# Mutating a helical minibinder against Fusarium DAD2

The starting design was a 93-residue, three-helix minibinder set against a helical surface of the outer kinetochore protein DAD2 from Fusarium.

Target sequence: MTPQDTSKTVNSLTIEIGLLKEDIEKQNARLLASKALLEEIMDIIRITTKTADLFKRQSINAESVWASFWGILKECDESIFEMDSVGSGDI

Starting binder: MKFISIEELSKESEEVQKKIFEKIKENPEEADEYIEKLAEPLIKFLNILRGILEVLREILENDDESVEPFEEIREVVRENYKEMLEDIREIAD

Helix 2 supplied most of the interface, running from the target's aromatic Phe55, Trp66 and Phe69 to its Met83. Helix 1 also reached target Phe55, helix 3 lay along target Ala29 to Ile44, and the loop before helix 3 met target Arg30. All structures and effects described here were computed, with each predicted complex judged at its interface, and nothing was measured.

## Leu42Phe

Leu42Phe was predicted to improve binding. In helix 2, the leucine had rested against target Ala52, Phe55, Trp66 and Phe69. Phenylalanine kept those neighbours and added Thr48 and Thr51, suggesting that the larger ring filled this aromatic pocket more completely. This mutant became the working design.

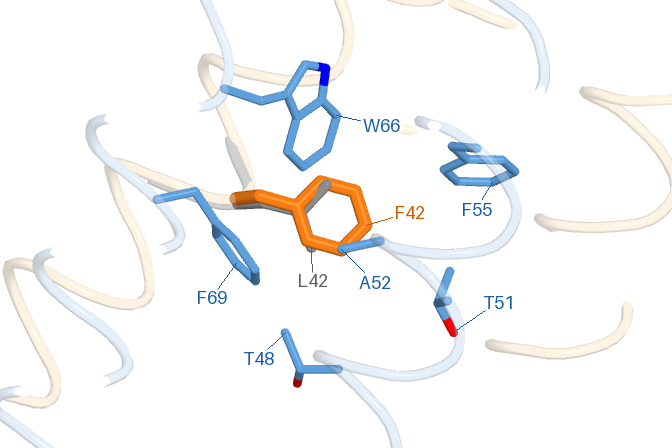
Leu42Phe, with the old side chain gray, the new one orange, and target residues including Phe55, Trp66 and Phe69 blue. These views use one predicted model apiece and draw its polar contacts as dashes; some don't hold up in repeat predictions, and the text doesn't count them.

## Glu65Ser

Glu65Ser was likely neutral for predicted binding relative to the working design, and was not kept. The loop glutamate had formed a salt bridge with target Lys26 while sitting near the negative Asp23. Serine still touched Lys26 but gave up both attraction and repulsion, which may have cancelled out.

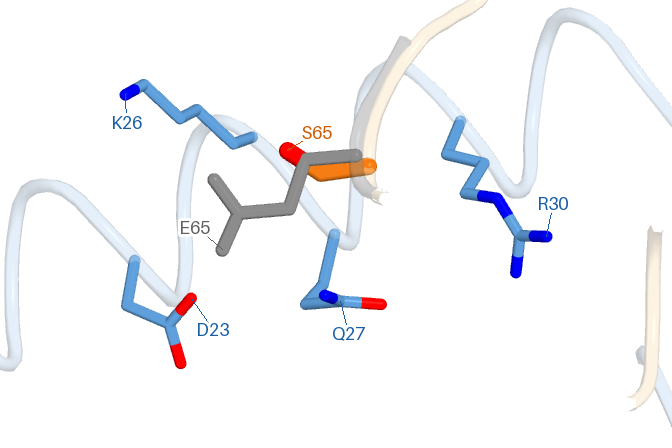
Glu65Ser beside target Asp23, Lys26, Gln27 and Arg30.

## Ala31Tyr

The Ala31Tyr binder was expected to bind less avidly than the working design. Alanine had only grazed target Gln58, whereas tyrosine lay against Gln58 and Ser59 and hydrogen-bonded to the Phe55 backbone. However, binder Ile24 and Ile35 lost contact with Gln58, so the ring may have displaced useful packing.

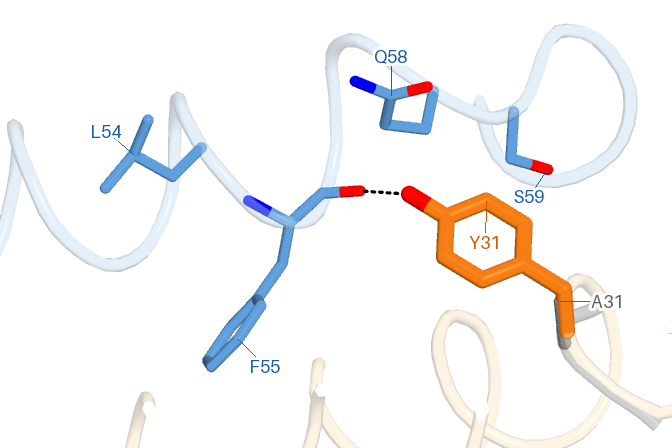
Ala31Tyr near target Phe55, Gln58 and Ser59.

## Ala39Gly + Arg50Lys

The Ala39Gly + Arg50Lys complex was modelled as less tight than the working design's. Glycine gave up most of alanine's contact with target Val65 and Trp66, and lysine preserved the salt bridge to target Glu75 but not the packing against Ile72. Either loss could have mattered, as could glycine's poor helix propensity.

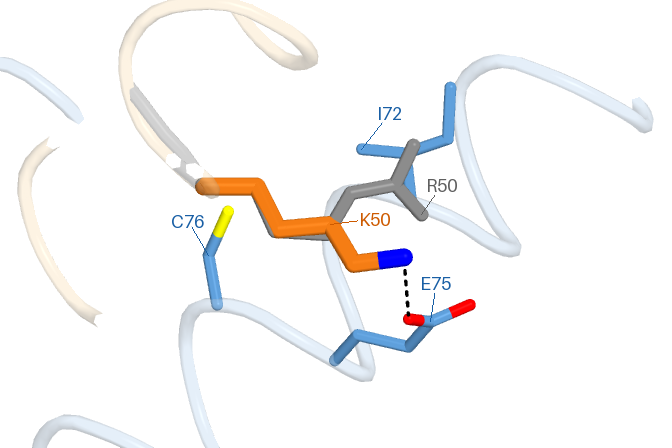
Arg50Lys with target Ile72, Glu75 and Cys76.

## Phe21Ile

With Phe21Ile, predicted binding held, and the working design stayed unchanged. Isoleucine in helix 1 still reached target Leu54 and Gln58, though no longer Phe55. Binder Gln17 picked up a contact with Leu54, perhaps compensating.

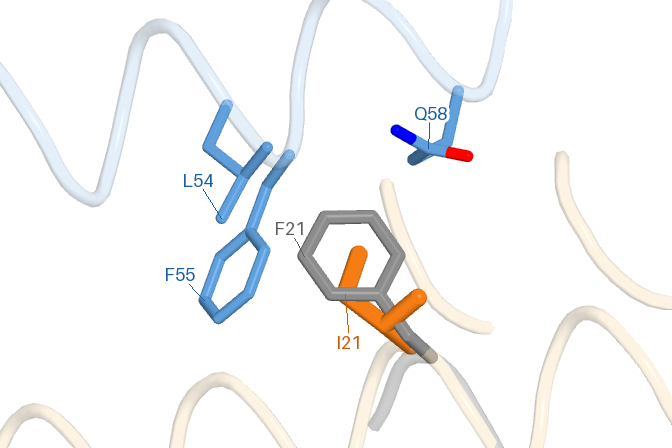
Phe21Ile beside target Leu54, Phe55 and Gln58.

## Ile6Phe

Ile6Phe was computed to be about neutral and was set aside. The ring retained isoleucine's contacts with target Glu40 and Ile44 and added Asp43 and Ile47. Extra hydrophobic bulk apparently offered little on this partly acidic surface.

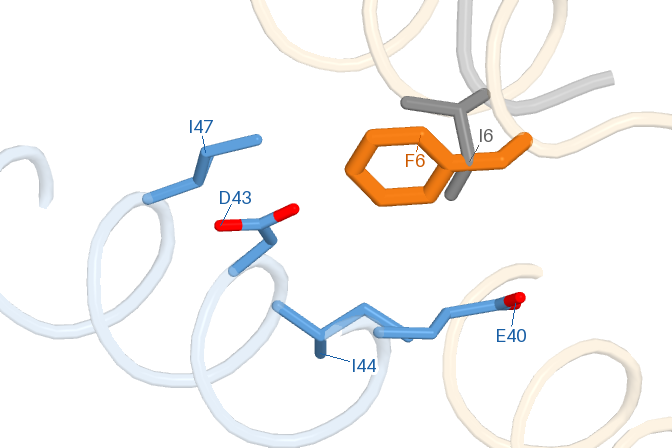
Ile6Phe with target Glu40, Asp43, Ile44 and Ile47.

## Ile43Ser

The Ile43Ser binder was expected to bind about as avidly as the working design, which it did not replace. Isoleucine had leaned on target Ser68 and Phe69, and serine hardly reached them. The position may be peripheral, or new contacts elsewhere, such as binder Leu38 with target Trp66, may have offset the loss.

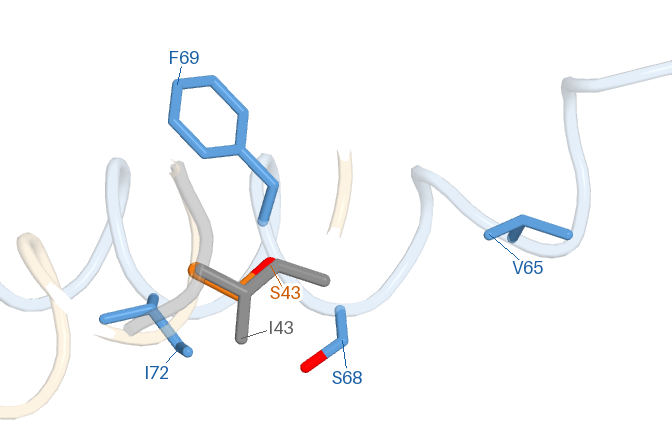
Ile43Ser near target Ser68, Phe69 and Ile72.

## Ile59Val + Glu65Ser

The Ile59Val + Glu65Ser complex was predicted to be about as tight as the working design's, and neither mutation was adopted. Binder position 59 hydrogen-bonded to target Arg30 through its backbone, which valine also did. Ser65 again shed both charge interactions while touching target Lys26.

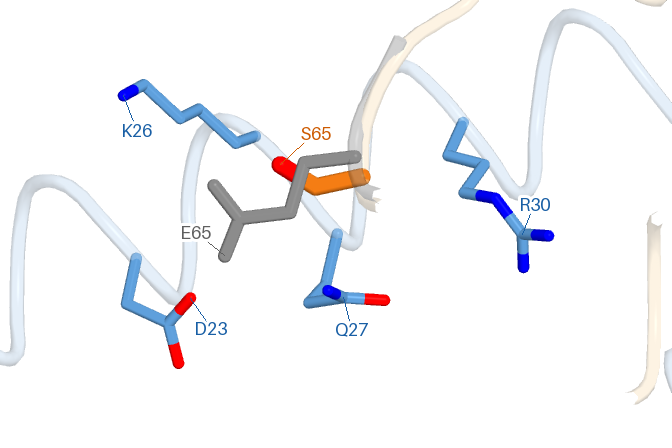
Glu65Ser from the double mutant, with target Asp23, Lys26 and Arg30.

## Ser10Lys + Leu60Ile

For Ser10Lys + Leu60Ile, predicted binding improved. Binder Ser10 had lacked a consistent partner, but the longer, positive lysine formed a salt bridge with target Asp43 and lay against Ile47. Binder position 60 touched target Met83 before and after, while the binder's Ser66 backbone gained a hydrogen bond to target Arg30.

The salt bridge is a plausible explanation, although neither mutation was tried alone. Both joined Leu42Phe in the working design.

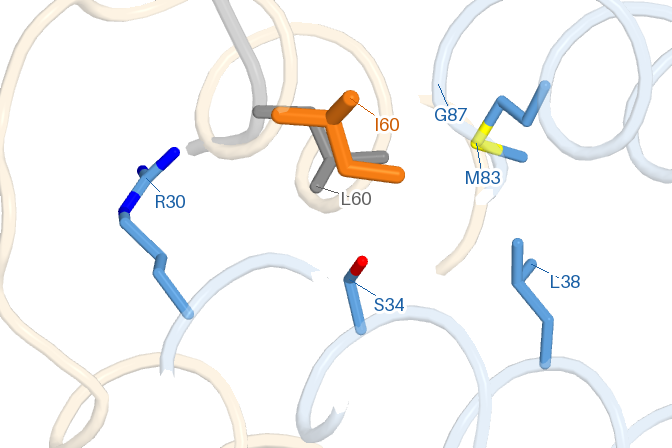
Leu60Ile among target Ser34, Leu38, Met83 and Gly87.

## Glu65Ser on the updated design

Glu65Ser was again predicted to be neutral and was left out. Here the glutamate had no salt bridge to target Lys26 to lose, yet removing its charge near Asp23 still brought no benefit. That repulsion was probably weak.

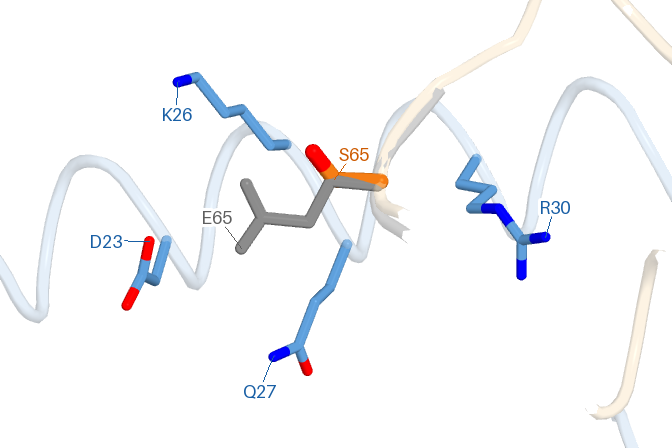
Glu65Ser near target Asp23, Lys26 and Gln27.

## Leu38Ile + Ala39Gly

The Leu38Ile + Ala39Gly binder was expected to bind far less avidly than the working design. Isoleucine maintained leucine's contact with target Phe55, but glycine lost Trp66 and only brushed Val65. Binder Ile35 also lost its packing against target Ala62 and its backbone hydrogen bond to Trp66. A beta-branched residue next to glycine may have unsettled this turn of helix 2.

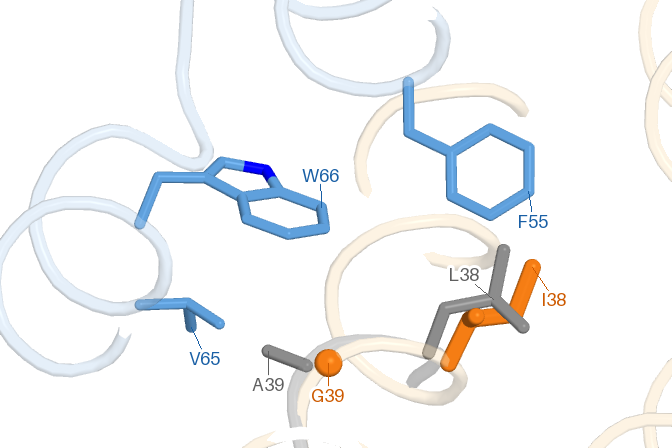
Leu38Ile + Ala39Gly with target Phe55, Val65 and Trp66.

## Ile20Val

The Ile20Val complex was modelled as roughly matching the working design in tightness, so isoleucine stayed. Both side chains touched target Phe55, suggesting that the extra carbon was dispensable.

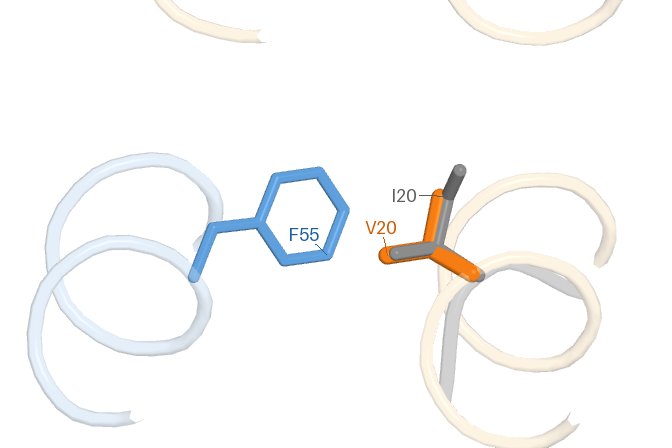
Ile20Val beside target Phe55.

## Gln17Glu + Ile20Val

Computed binding held with Gln17Glu + Ile20Val, and the pair was not carried forward. Both positions remained against target Phe55, and glutamate added packing and a hydrogen bond with Thr51. The cost of partly burying a charge may have absorbed any gain.

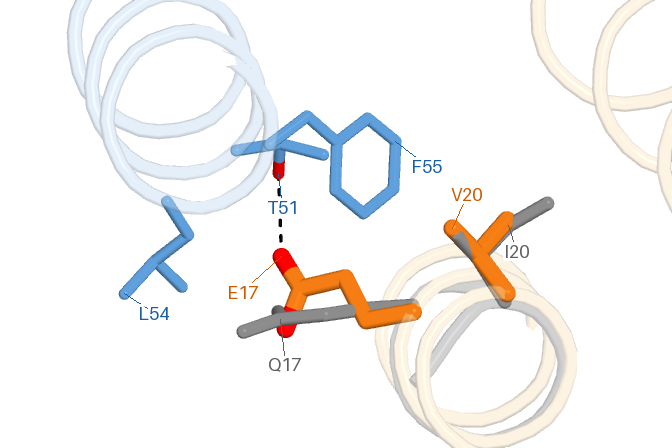
Gln17Glu + Ile20Val near target Thr51, Leu54 and Phe55.

## Leu38Ile + Glu40Lys

Leu38Ile + Glu40Lys was predicted to be detrimental relative to the working design. Binder position 40 had no stable target contact in either form, and Ile38 still met target Phe55. However, the binder's Ile35 backbone lost its hydrogen bond to target Trp66, and binder Ala39 parted from target Val65. Both Leu38Ile mutants lost that hydrogen bond, which casts suspicion on isoleucine without isolating it.

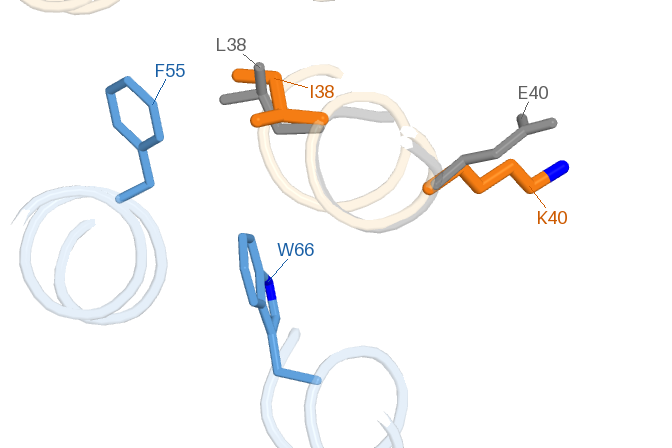
Leu38Ile + Glu40Lys with target Phe55 and Trp66.

## Ile35Trp + Leu38Tyr

The Ile35Trp + Leu38Tyr binder was expected to bind much less avidly than the working design. Ile35 had nestled among target Phe55, Gln58, Ser59, Ala62 and Trp66, but tryptophan kept only the first two, and the backbone hydrogen bond to Trp66 disappeared. Binder Tyr38 still touched target Phe55, while binder Phe21 lost both Phe55 and Gln58. Two large rings probably overcrowded the site.

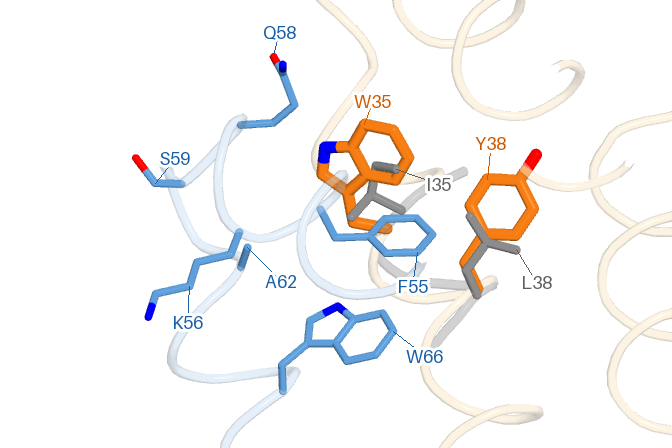
Ile35Trp + Leu38Tyr among target Phe55, Gln58, Ser59, Ala62 and Trp66.

## Asp64Arg + Ile73Glu

The Asp64Arg + Ile73Glu complex was predicted to be far weaker than the working design's. Target Arg30 lost its hydrogen bonds to the binder backbone at positions 59 and 64, along with packing from binder Val67. The new arginine may have repelled it. Meanwhile, binder Glu73 still touched target Leu37, placing a charge on a hydrophobic partner, so either mutation could have contributed.

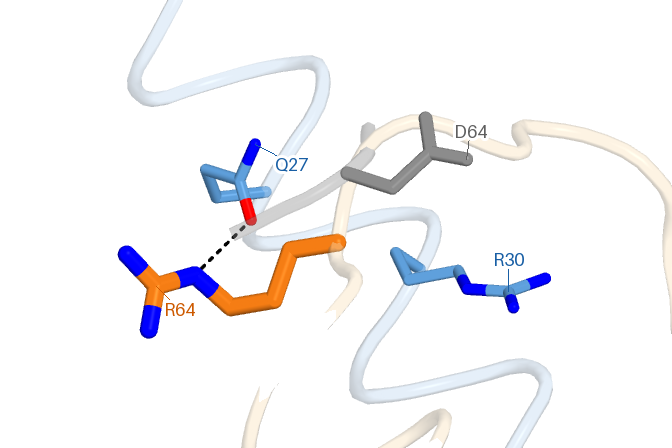
Asp64Arg near target Gln27 and Arg30.

## Asp32Ala

With Asp32Ala, predicted binding worsened. The aspartate, early in helix 2, had hydrogen-bonded to target Ser59 and Asn61. Alanine made neither bond and scarcely reached Ser59, so this single mutation points to a useful polar anchor.

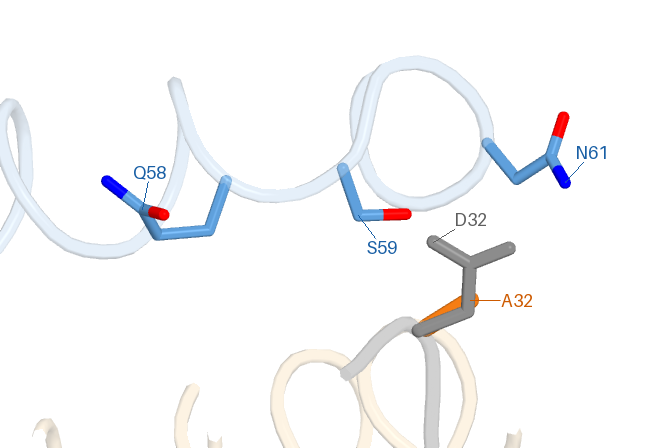
Asp32Ala with target Gln58, Ser59 and Asn61.

## Gln17Glu

Gln17Glu alone was computed to be neutral and was not retained. Glutamate lay against target Phe55 as the similarly shaped glutamine had, this time without a hydrogen bond to Thr51. That bond therefore seemed to matter little.

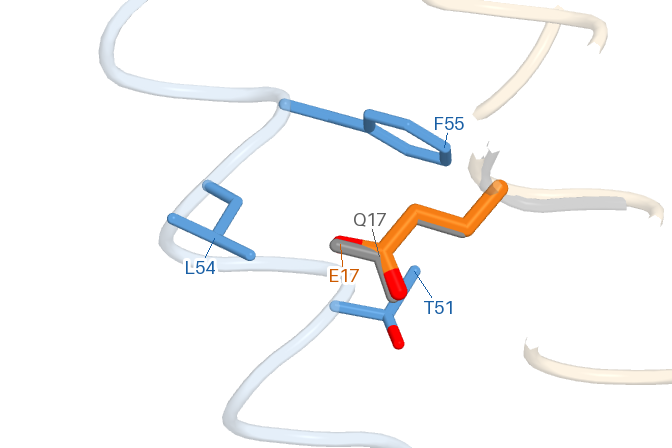
Gln17Glu beside target Thr51, Leu54 and Phe55.

## Arg57Thr + Asn62Asp

The Arg57Thr + Asn62Asp binder was expected to bind far less avidly than the working design. Short, uncharged threonine lost arginine's salt bridge to target Glu82 and most of its contact with Met83, and binder position 62 lost a glancing contact with target Arg30. The binder also shifted on the target, with its distant Ile35 and Phe42 losing interactions with target Trp66. Arg57 may have helped hold helix 2 in register, though the two mutations were not separated.

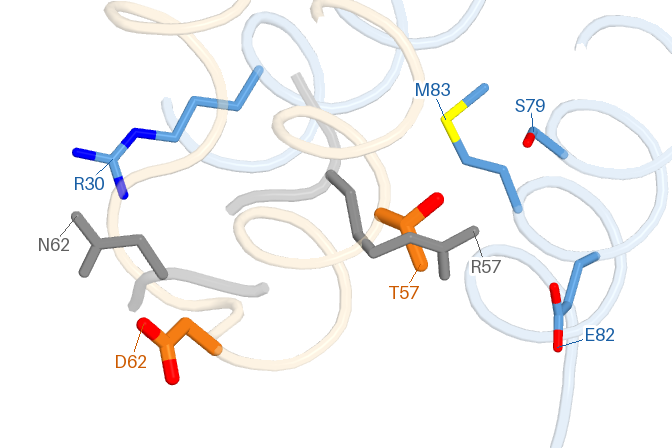
Arg57Thr + Asn62Asp with target Arg30, Ser79, Glu82 and Met83.

## The final design and what DAD2 wants

The best design overall carried Ser10Lys + Leu42Phe + Leu60Ile. It was predicted to bind better than the start, with a confidently modelled interface.

Final binder: MKFISIEELKKESEEVQKKIFEKIKENPEEADEYIEKLAEPFIKFLNILRGILEVLREIIENDDESVEPFEEIREVVRENYKEMLEDIREIAD

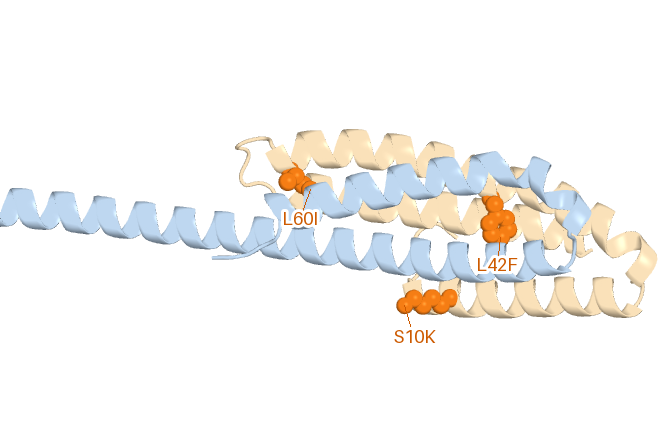
The final complex, with the target pale blue, the binder pale orange, and the Ser10Lys, Leu42Phe and Leu60Ile side chains as orange spheres.

The predictions favored a closely fitted hydrophobic face on helix 2. The clearest preference was phenylalanine at binder position 42, against target Phe55, Trp66 and Phe69, with aliphatic Ile35 and Leu38 and small Ala39 nearby. Binder Leu46, Leu49, Leu53 and Leu56 extended that face, and Phe70 added packing from helix 3, though these were never varied.

Around this core, the predictions favored a hydrogen-bonding Asp32 for target Ser59 and Asn61, a long, positive Arg57 for target Glu82, and a loop offering its backbone to target Arg30. Binder Lys10, facing target Asp43, was favored together with Ile60. Binder positions 6, 17, 20, 21, 43, 59 and 65 tolerated the substitutions tried without gain.

The models argued against tyrosine at binder position 31 and alanine at 32. On the evidence of paired mutations only, they also discouraged glycine at 39, isoleucine at 38, large rings at 35 and 38, arginine at 64 with glutamate at 73, and threonine at 57 with aspartate at 62. Added bulk was best avoided wherever it cost neighbouring residues their hold on target Phe55, Gln58 and Trp66 around binder Ile35.